# Mutating a minibinder against aminobenzoyl-glutamate utilization protein A

The chosen site on aminobenzoyl-glutamate utilization protein A, from Enterobacteriaceae, posed a mixed chemical problem. Its strands, helices and loops presented hydrocarbon side chains alongside charges and backbone groups, so a binder had to cover nonpolar surface without depriving polar atoms of partners. All structures and outcomes described here were predicted by computer, and none was checked in the laboratory.

Target sequence, possibly a single domain: MESLNQFVNSLAPKLSHWRRDFHHYAESGWVEFRTATLVAEELHQLGYSLALGREVVNESSRMGLPDEFTLQREFERARQQGALAQWIAAFEGGFTGIVATLDTGRPGPVMAFRVDMDALDLSEEQDVSHRPYRDGFASCNAGMMHACGHDGHTAIGLGAGALPLNSSSPDYMASSN

Starting 63-residue minibinder: MEYFFDDGILVYIYSDDDKYYLEVKDKNNKKFVLTLSLDDDGDIKLYASSDFSSVGRLKIFIF

Co-folded model of the target and the binder:
């Protein structure tokens, strides 16, 4: 029977892969097309019901939206970088939002949290003193970089999303210090 | 980031040097905490603790 901490640490290789992948393919606000499809697919595979794109992003409230040329260019860029075809259309036009819901069938509260996927519009250091460059996962998207750690926030959010599904023990939600 | 819902759950996501914290706390100060630590090699270590024995619904907002 796997304890809560044993289960979460079993996720570490996958979360490390996601963090490095999101960092390498960094996408700034409103053009997170690739990142959004990968997050959608993972949460879908975990059994979450998804509301996507225009269902959850209010068009009139968007601030700092790129022009249509940029949105179309980055949509195609994300497709060429492996954004998942089954999800990407939902985000077209920069509607890169997801609300995922899982009903566990168990008693207990509603838990909710927010994850921001966006990178910043910054150029990443190309120097061996900079770990992503040294370890080969520095952003390949010129002018977009995860300088605020949202690649890690997205990864930890996916990890948290997997916790209710640990089938090893009914008490896996209990604290284990 | 902080969120409040009808059932009183408060969510914090924050970072401190090489650690990321996701903390969910209800109005009675019962907590769920997930910590992600990065070592010098970039490997992830995770820690989780929970005052809840189960959760009825999980909602994740990704933007």
């Amino acid at each position: 029977m796997e304890s809560l901490n044993q289960f979460v640490n079993s996720l570490a290789p996958k979360l490390s892969h996601w963090r490095r992948d999101f960092h390498h393919y960094a996408e700034s606000g409103w053009v997170e097309f690739r990142t959004a499809t990968l997050v959608a697919e993972e949460l879908h595979q975990l059994g979450y019901s998804l509301a996507l794109g225009r269902e959850v992003v209010n068009e009139s409230s968007r601030m700092g939206l790129p022009d249509e040329f940029t949105l179309q260019r980055e949509f195609e860029r994300a497709r060429q970088q492996g954004a998942l075809a089954q999800w990407i259309a939902a985000f077209e036009g920069g509607f890169t939002g997801i609300v995922a819901t899982l009903d566990t069938g168990r008693p207990g509260p509603v838990m909710a949290f927010r994850v921001d996927m966006d990178a910043l519009d910054l150029s990443e250091e190309q120097d061996v003193s900079h770990r992503p460059y040294r370890d080969g996962f520095a952003s390949c998207n010129a002018g977009m970089m995860h300088a605020c750690g949202h690649d890690g926030h997205t990864a930890i959010g996916l990890g948290a999303g997997a916790l209710p599904l640990n089938s090893s023990s009914p008490d896996y939600m209990a604290s284990s210090n | 980031m902080e969120y409040f819902f009808d059932d009183g759950i408060l969510v914090y996501i924050y970072s401190d040097d090489d650690k990321y914290y996701l903390e969910v706390k209800d109005k009675n100060n019962k907590k769920f905490v997930l910590t992600l630590s990065l070592d010098d090699d970039g490997d992830i270590k995770l820690y989780a603790s929970s005052d809840f024995s189960s959760v009825g619904r999980l909602k994740i907002f990704i933007f």

Each round mutated the best binder so far, called the baseline, and was compared with it.

## Round 1: S54L/V55T

S54L/V55T was expected to hurt, and the starting design remained the baseline. Binder Ser54 had hydrogen-bonded to the backbone of target Pro107, while Val55 lay against target Met111 and Pro164. The two positions traded roles, with Leu54 taking the nonpolar patch and Thr55 the hydrogen bond. Binder Ser50 also lost its hold on target Met173 and Ser175, suggesting a disturbed helix.

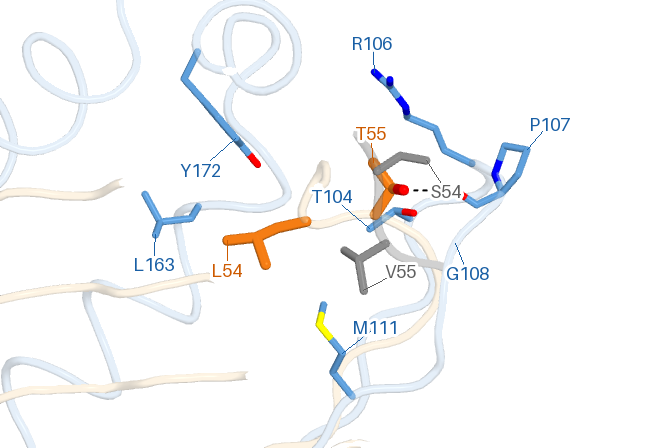
S54L/V55T near target Arg106, Pro107 and Met111, with old side chains gray, new ones orange and target residues blue. The close-ups each come from a single predicted structure, whose polar contacts are dashed; the discussion ignores those that don't recur across predictions.

## Round 2: L46M/R57I

L46M/R57I was expected to make little difference and was not kept. Binder Met46 preserved leucine's contacts with target Val8, Ala12 and Leu15. Binder Ile57 gave up arginine's salt bridge to target Asp103 but retained the backbone hydrogen bonds to Pro109 and Met111, which may have mattered more than the charge.

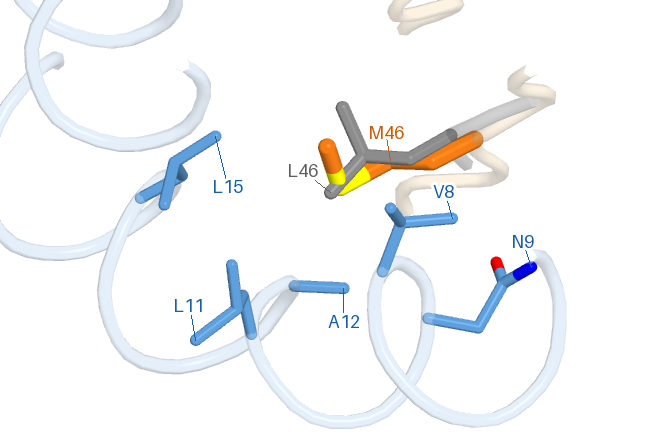
L46M beside target Val8, Ala12 and Leu15.

## Round 3: D41E

No appreciable change was predicted for D41E, so the baseline stood. Binder Asp41, in a loop, had only grazed target Arg131 and Asp135, and the longer glutamate found no lasting partner.

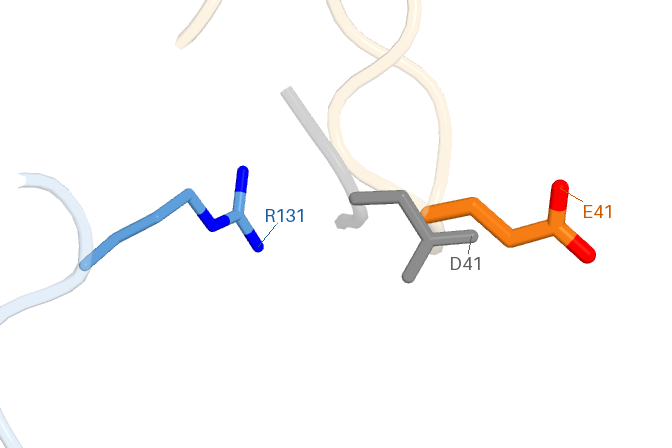
D41E near target Arg131.

## Round 4: Y47K

Y47K was expected neither to help nor to hurt and was set aside. Binder Tyr47 had rested on target Asn5, which lysine scarcely reached. In this pose the ring apparently contributed little.

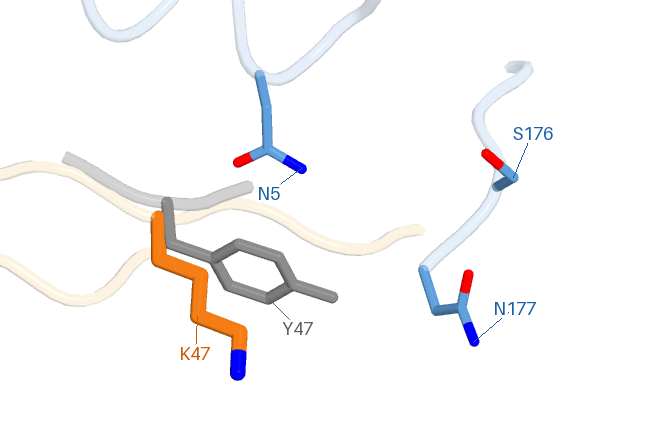
Y47K with target Asn5, Ser176 and Asn177.

## Round 5: L58I

L58I left the prediction essentially unchanged and was not adopted. Binder Ile58 kept leucine's packing against target Tyr48 and Met111 and its backbone pairing with Leu102, while exchanging Phe113 and Pro164 for Asn166. The pocket seemed to accept either aliphatic shape.

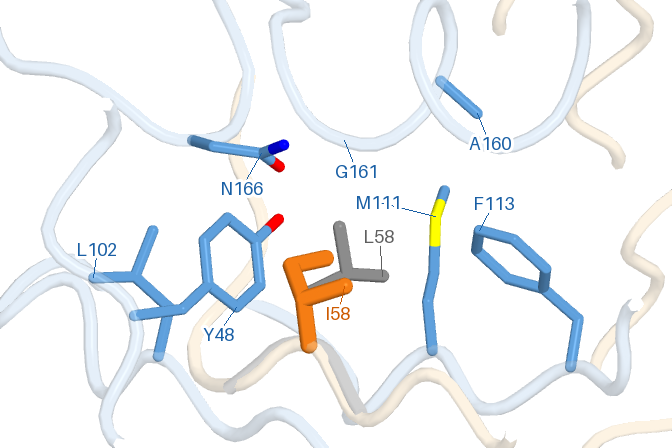
L58I among target Tyr48, Leu102, Met111 and Phe113.

## Round 6: I13L/G42K

Together, I13L/G42K were expected to hurt and were discarded. Binder residue 13 still touched target His153. Binder Gly42 had skirted target Arg19, Arg20 and Arg131, and lysine made no stable contact. A positive charge may have suited those arginines poorly, although neither mutation was tried alone.

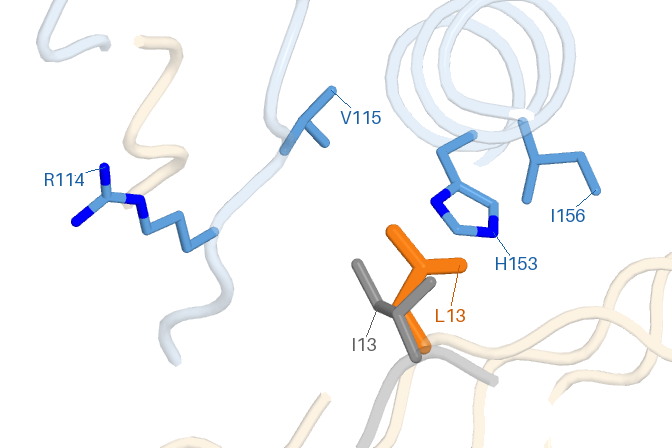
I13L near target His153 and Ile156.

## Round 7: F5S/L58Y

The model expected F5S/L58Y to hurt, leaving the baseline in place. Shrinking binder Phe5 to serine removed its contact with target Ala112. Binder Tyr58 abandoned the pocket of target Tyr48, Met111 and Phe113 for Asp103 and Val110, and its backbone paired with Met111 instead of Leu102. The ring may have been too bulky, but either mutation could have been responsible.

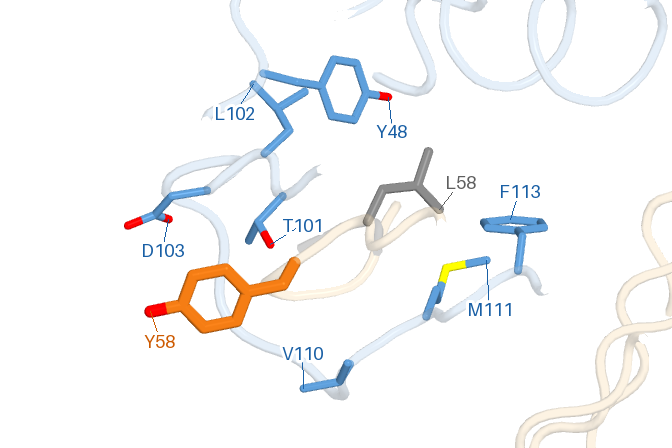
L58Y with target Tyr48, Asp103, Val110 and Met111.

## Round 8: L22G/I62L

L22G/I62L was also expected to hurt and was dropped. Binder Leu62 reproduced isoleucine's contacts with target Val39, Ile98, Val115 and Met117, whereas Gly22 lost leucine's packing on target Phe113 and Ala160. Glycine was the likelier cause, since it removes hydrocarbon and tends to loosen a strand.

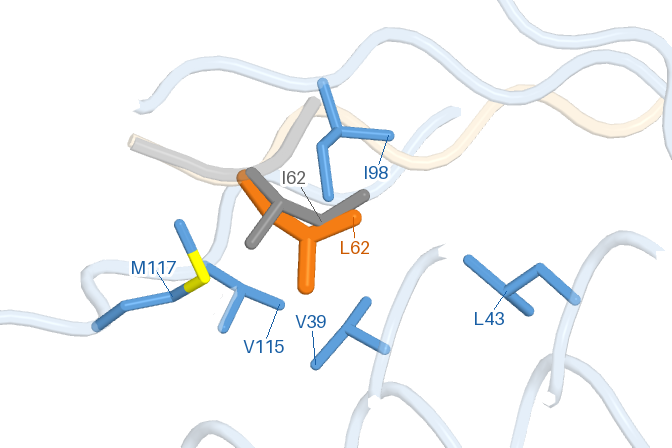
I62L among target Val39, Ile98, Val115 and Met117.

## Round 9: L46D

L46D was expected to hurt and went no further. Binder Leu46 had nestled against target Val8, Leu11, Ala12 and Leu15, but aspartate made no persistent contact. Given that methionine had been tolerated, this helical face probably needed a nonpolar partner, as burying a carboxylate means stripping away its water.

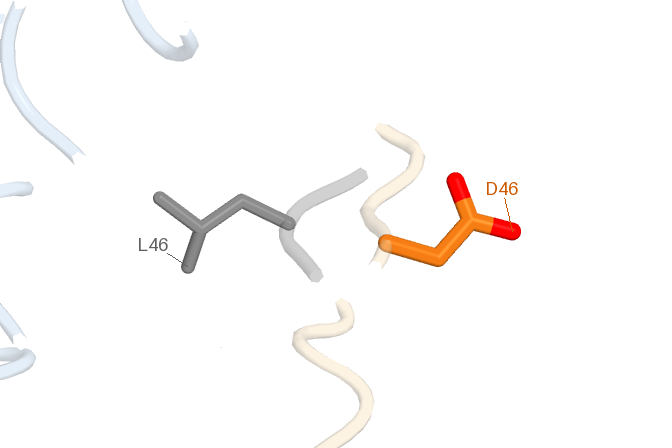
L46D, with the old binder laid onto the new pose and no target residue close enough to draw.

## Round 10: K30N/F32L

K30N/F32L was expected to help greatly and became the baseline. Binder residue 30 had no stable target contact before or after, and Leu32 relinquished phenylalanine's packing on target Met111 and Leu163. The pose shifted: binder Ser15 now hydrogen-bonded to target His153 and binder Tyr20 to target Arg19, while binder Leu34 withdrew from target Val8 and Ile156. The benefit presumably came from this reseating and could not be assigned to either mutation.

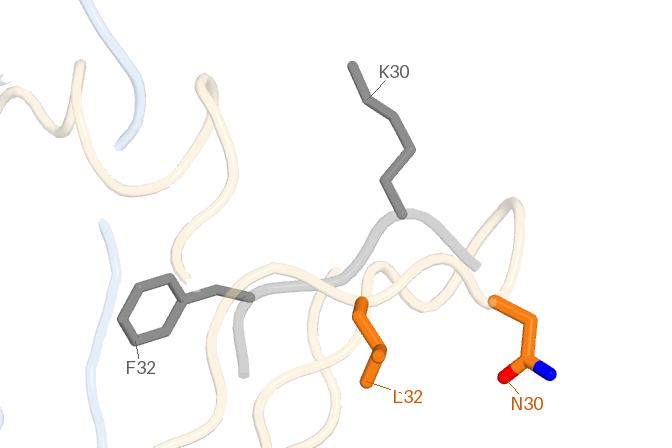
K30N/F32L, with the old binder laid onto the new pose and no target residue within drawing range.

## Round 11: V24S/Y47K

V24S/Y47K was expected to hurt badly and was rejected. Binder Val24 had lacked a stable target contact, and serine only brushed target Met111. Binder Tyr47, in the shifted pose, had hydrogen-bonded to target Asp171 and packed against Met173, and lysine did neither. The binder's hydrogen bonds from Ser15 and Tyr20 vanished too, so the damage extended beyond the mutated positions.

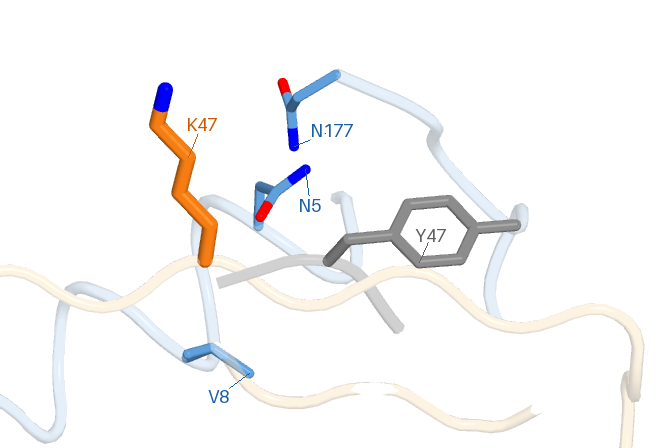
Y47K near target Asn5, Val8 and Asn177, with the old binder laid onto the new pose.

## Round 12: G42D

On its own, G42D was expected to hurt severely, and the baseline was retained. Binder Gly42 had made only glancing contacts, whereas aspartate gained a hydrogen bond to target Ser16 and a salt bridge to Arg20. However, binder Asp40 lost its backbone hydrogen bond to that arginine, and binder Ile44 its pairing with target Ser176. With lysine also part of an unfavorable pair, glycine's small size or flexibility may have mattered more than charge.

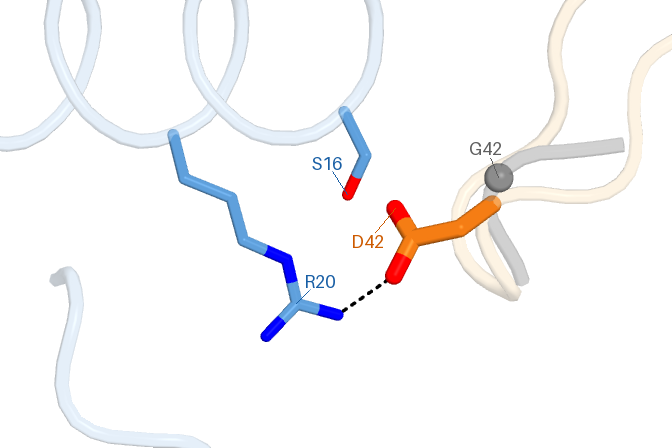
G42D beside target Ser16 and Arg20.

## Round 13: V24S

V24S alone was expected to hurt heavily and was not retained, which showed that Y47K was not needed to explain round 11. Neither valine nor serine held a target contact, yet binder Tyr20 again parted from target Arg19. Valine, a good strand former, may have supported the binder's own sheet.

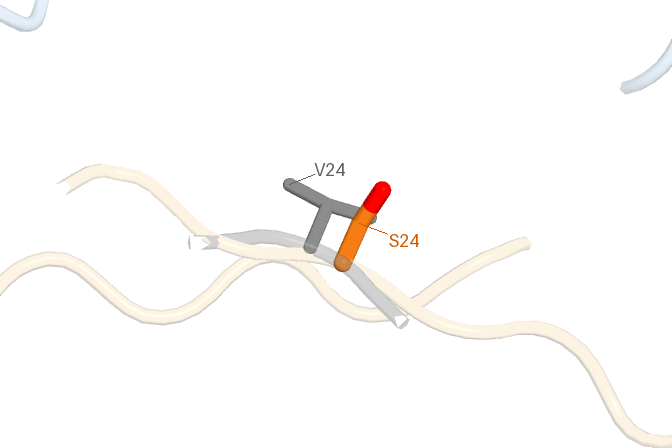
V24S, with no target residue near enough to draw.

## Round 14: F5L

The prediction for F5L was that it would hurt considerably, so phenylalanine stayed. Binder Phe5 had packed on target Ala112 and Phe113; leucine kept Ala112 but exchanged Phe113 for Met111. Binder Ala48 also lost its backbone pairing with target Tyr172. As serine had featured in an unfavorable pair earlier, this position plausibly needed an aromatic ring.

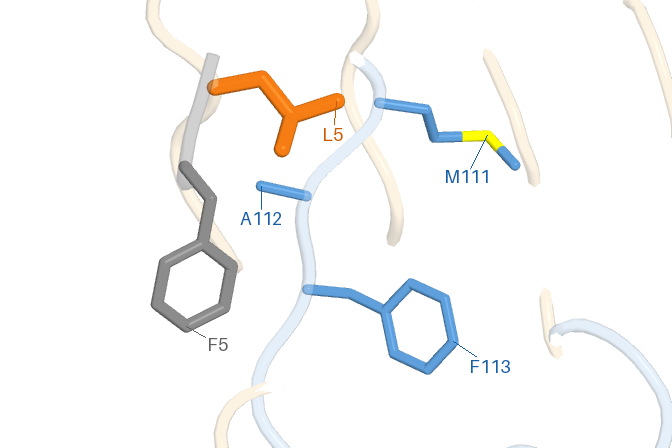
F5L near target Met111, Ala112 and Phe113, with the old binder laid onto the new pose.

## Round 15: I13T

I13T was expected to help and was carried into the baseline. Binder Thr13 touched target His153 just as isoleucine had, while binder Ser54 and Val55 gained contacts with target Ser167 and Leu165, respectively. Threonine keeps the strand-favoring branch that leucine lacks and may suit a polar histidine better, but the contacts did not clearly explain the gain.

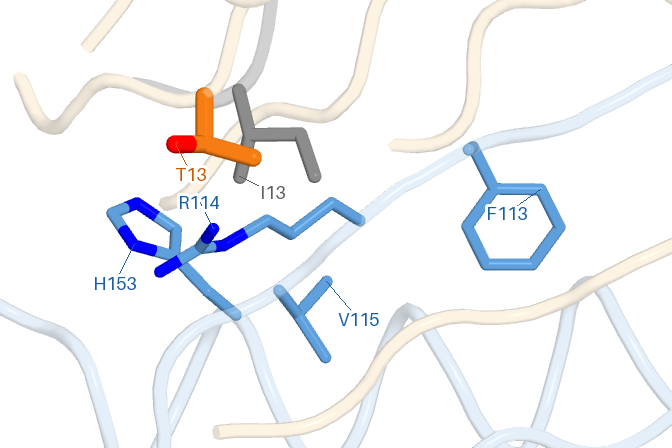
I13T with target Phe113, Arg114, Val115 and His153.

## Round 16: I44L

I44L was expected to be roughly neutral and was not taken up. Binder Leu44 preserved isoleucine's packing on target Val8, Leu11 and Ala12 and its backbone bonds to Ser176, adding a contact with Leu15. Either isomer apparently covered this face adequately.

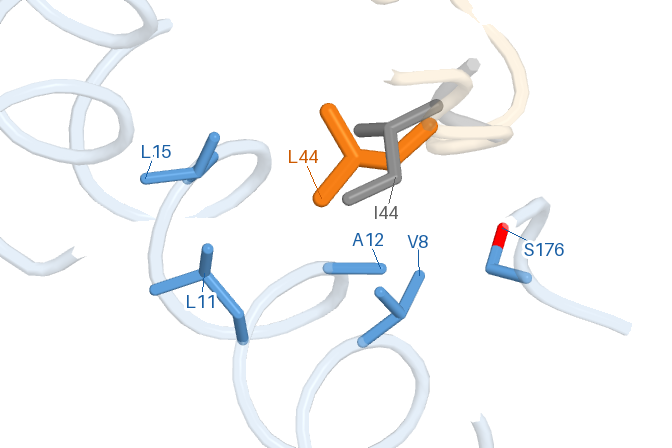
I44L among target Val8, Leu11, Ala12, Leu15 and Ser176.

## Round 17: L34I

L34I was expected to hurt substantially and was discarded. Binder Leu34 had lain lightly on target Ala160 and Leu163, whereas isoleucine packed against both and reached Ile156. Meanwhile, binder Tyr3, Phe5 and Ser15 lost their respective interactions with target Asp116, Phe113 and His153. Closer local packing seemed to have pulled the binder out of its more favorable seat.

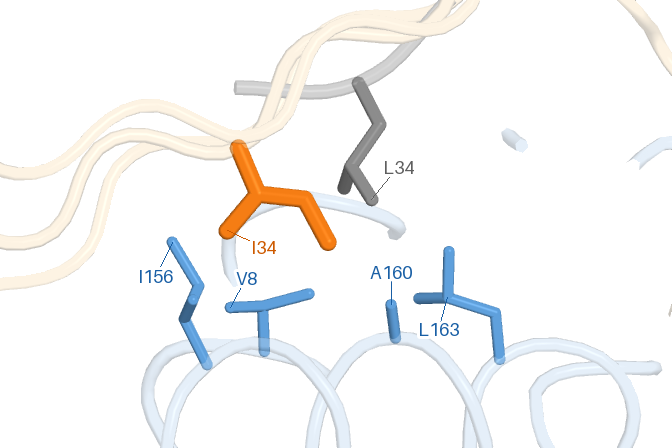
L34I near target Ile156, Ala160 and Leu163, with the old binder laid onto the new pose.

## The final design and what the site favored

The best design, from round 15, carried I13T/K30N/F32L. It was predicted to be far better than the start, with a confidently modelled interface.

Final sequence: MEYFFDDGILVYTYSDDDKYYLEVKDKNNNKLVLTLSLDDDGDIKLYASSDFSSVGRLKIFIF

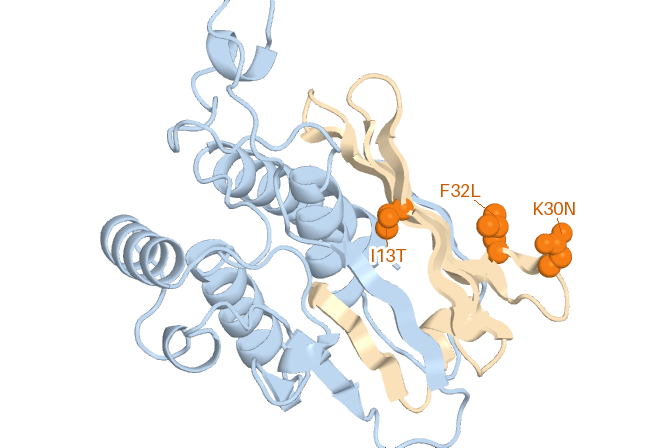
The final complex, with the target pale blue, the binder pale orange and side chains differing from the start as orange spheres.

The predictions favored a binder whose last strand, residues 56 to 63, paired through its backbone with target strands on both sides. Aliphatic side chains suited binder positions 58, 60 and 62, facing target Tyr48, Phe113 and Val115. A second stretch, binder residues 44 to 48, paired with target Tyr172 to Ser176, with isoleucine or leucine at 44 and a nonpolar residue at 46.

Elsewhere on the binder, the models favored an aromatic ring at 5 and leucine at 22 against target Phe113, and threonine at 13 beside target His153. Polar groups on binder Ser15, Tyr20 and Tyr47 met target His153, Arg19 and Asp171, respectively, in the pose that arrived with Asn30 and Leu32.

The predictions argued against a charge at binder position 46, replacing binder Gly42 with a charged residue, serine in place of binder Val24, and isoleucine at 34. An added salt bridge or tighter local packing was not favored when it came with the loss of backbone pairing or hydrogen bonds elsewhere.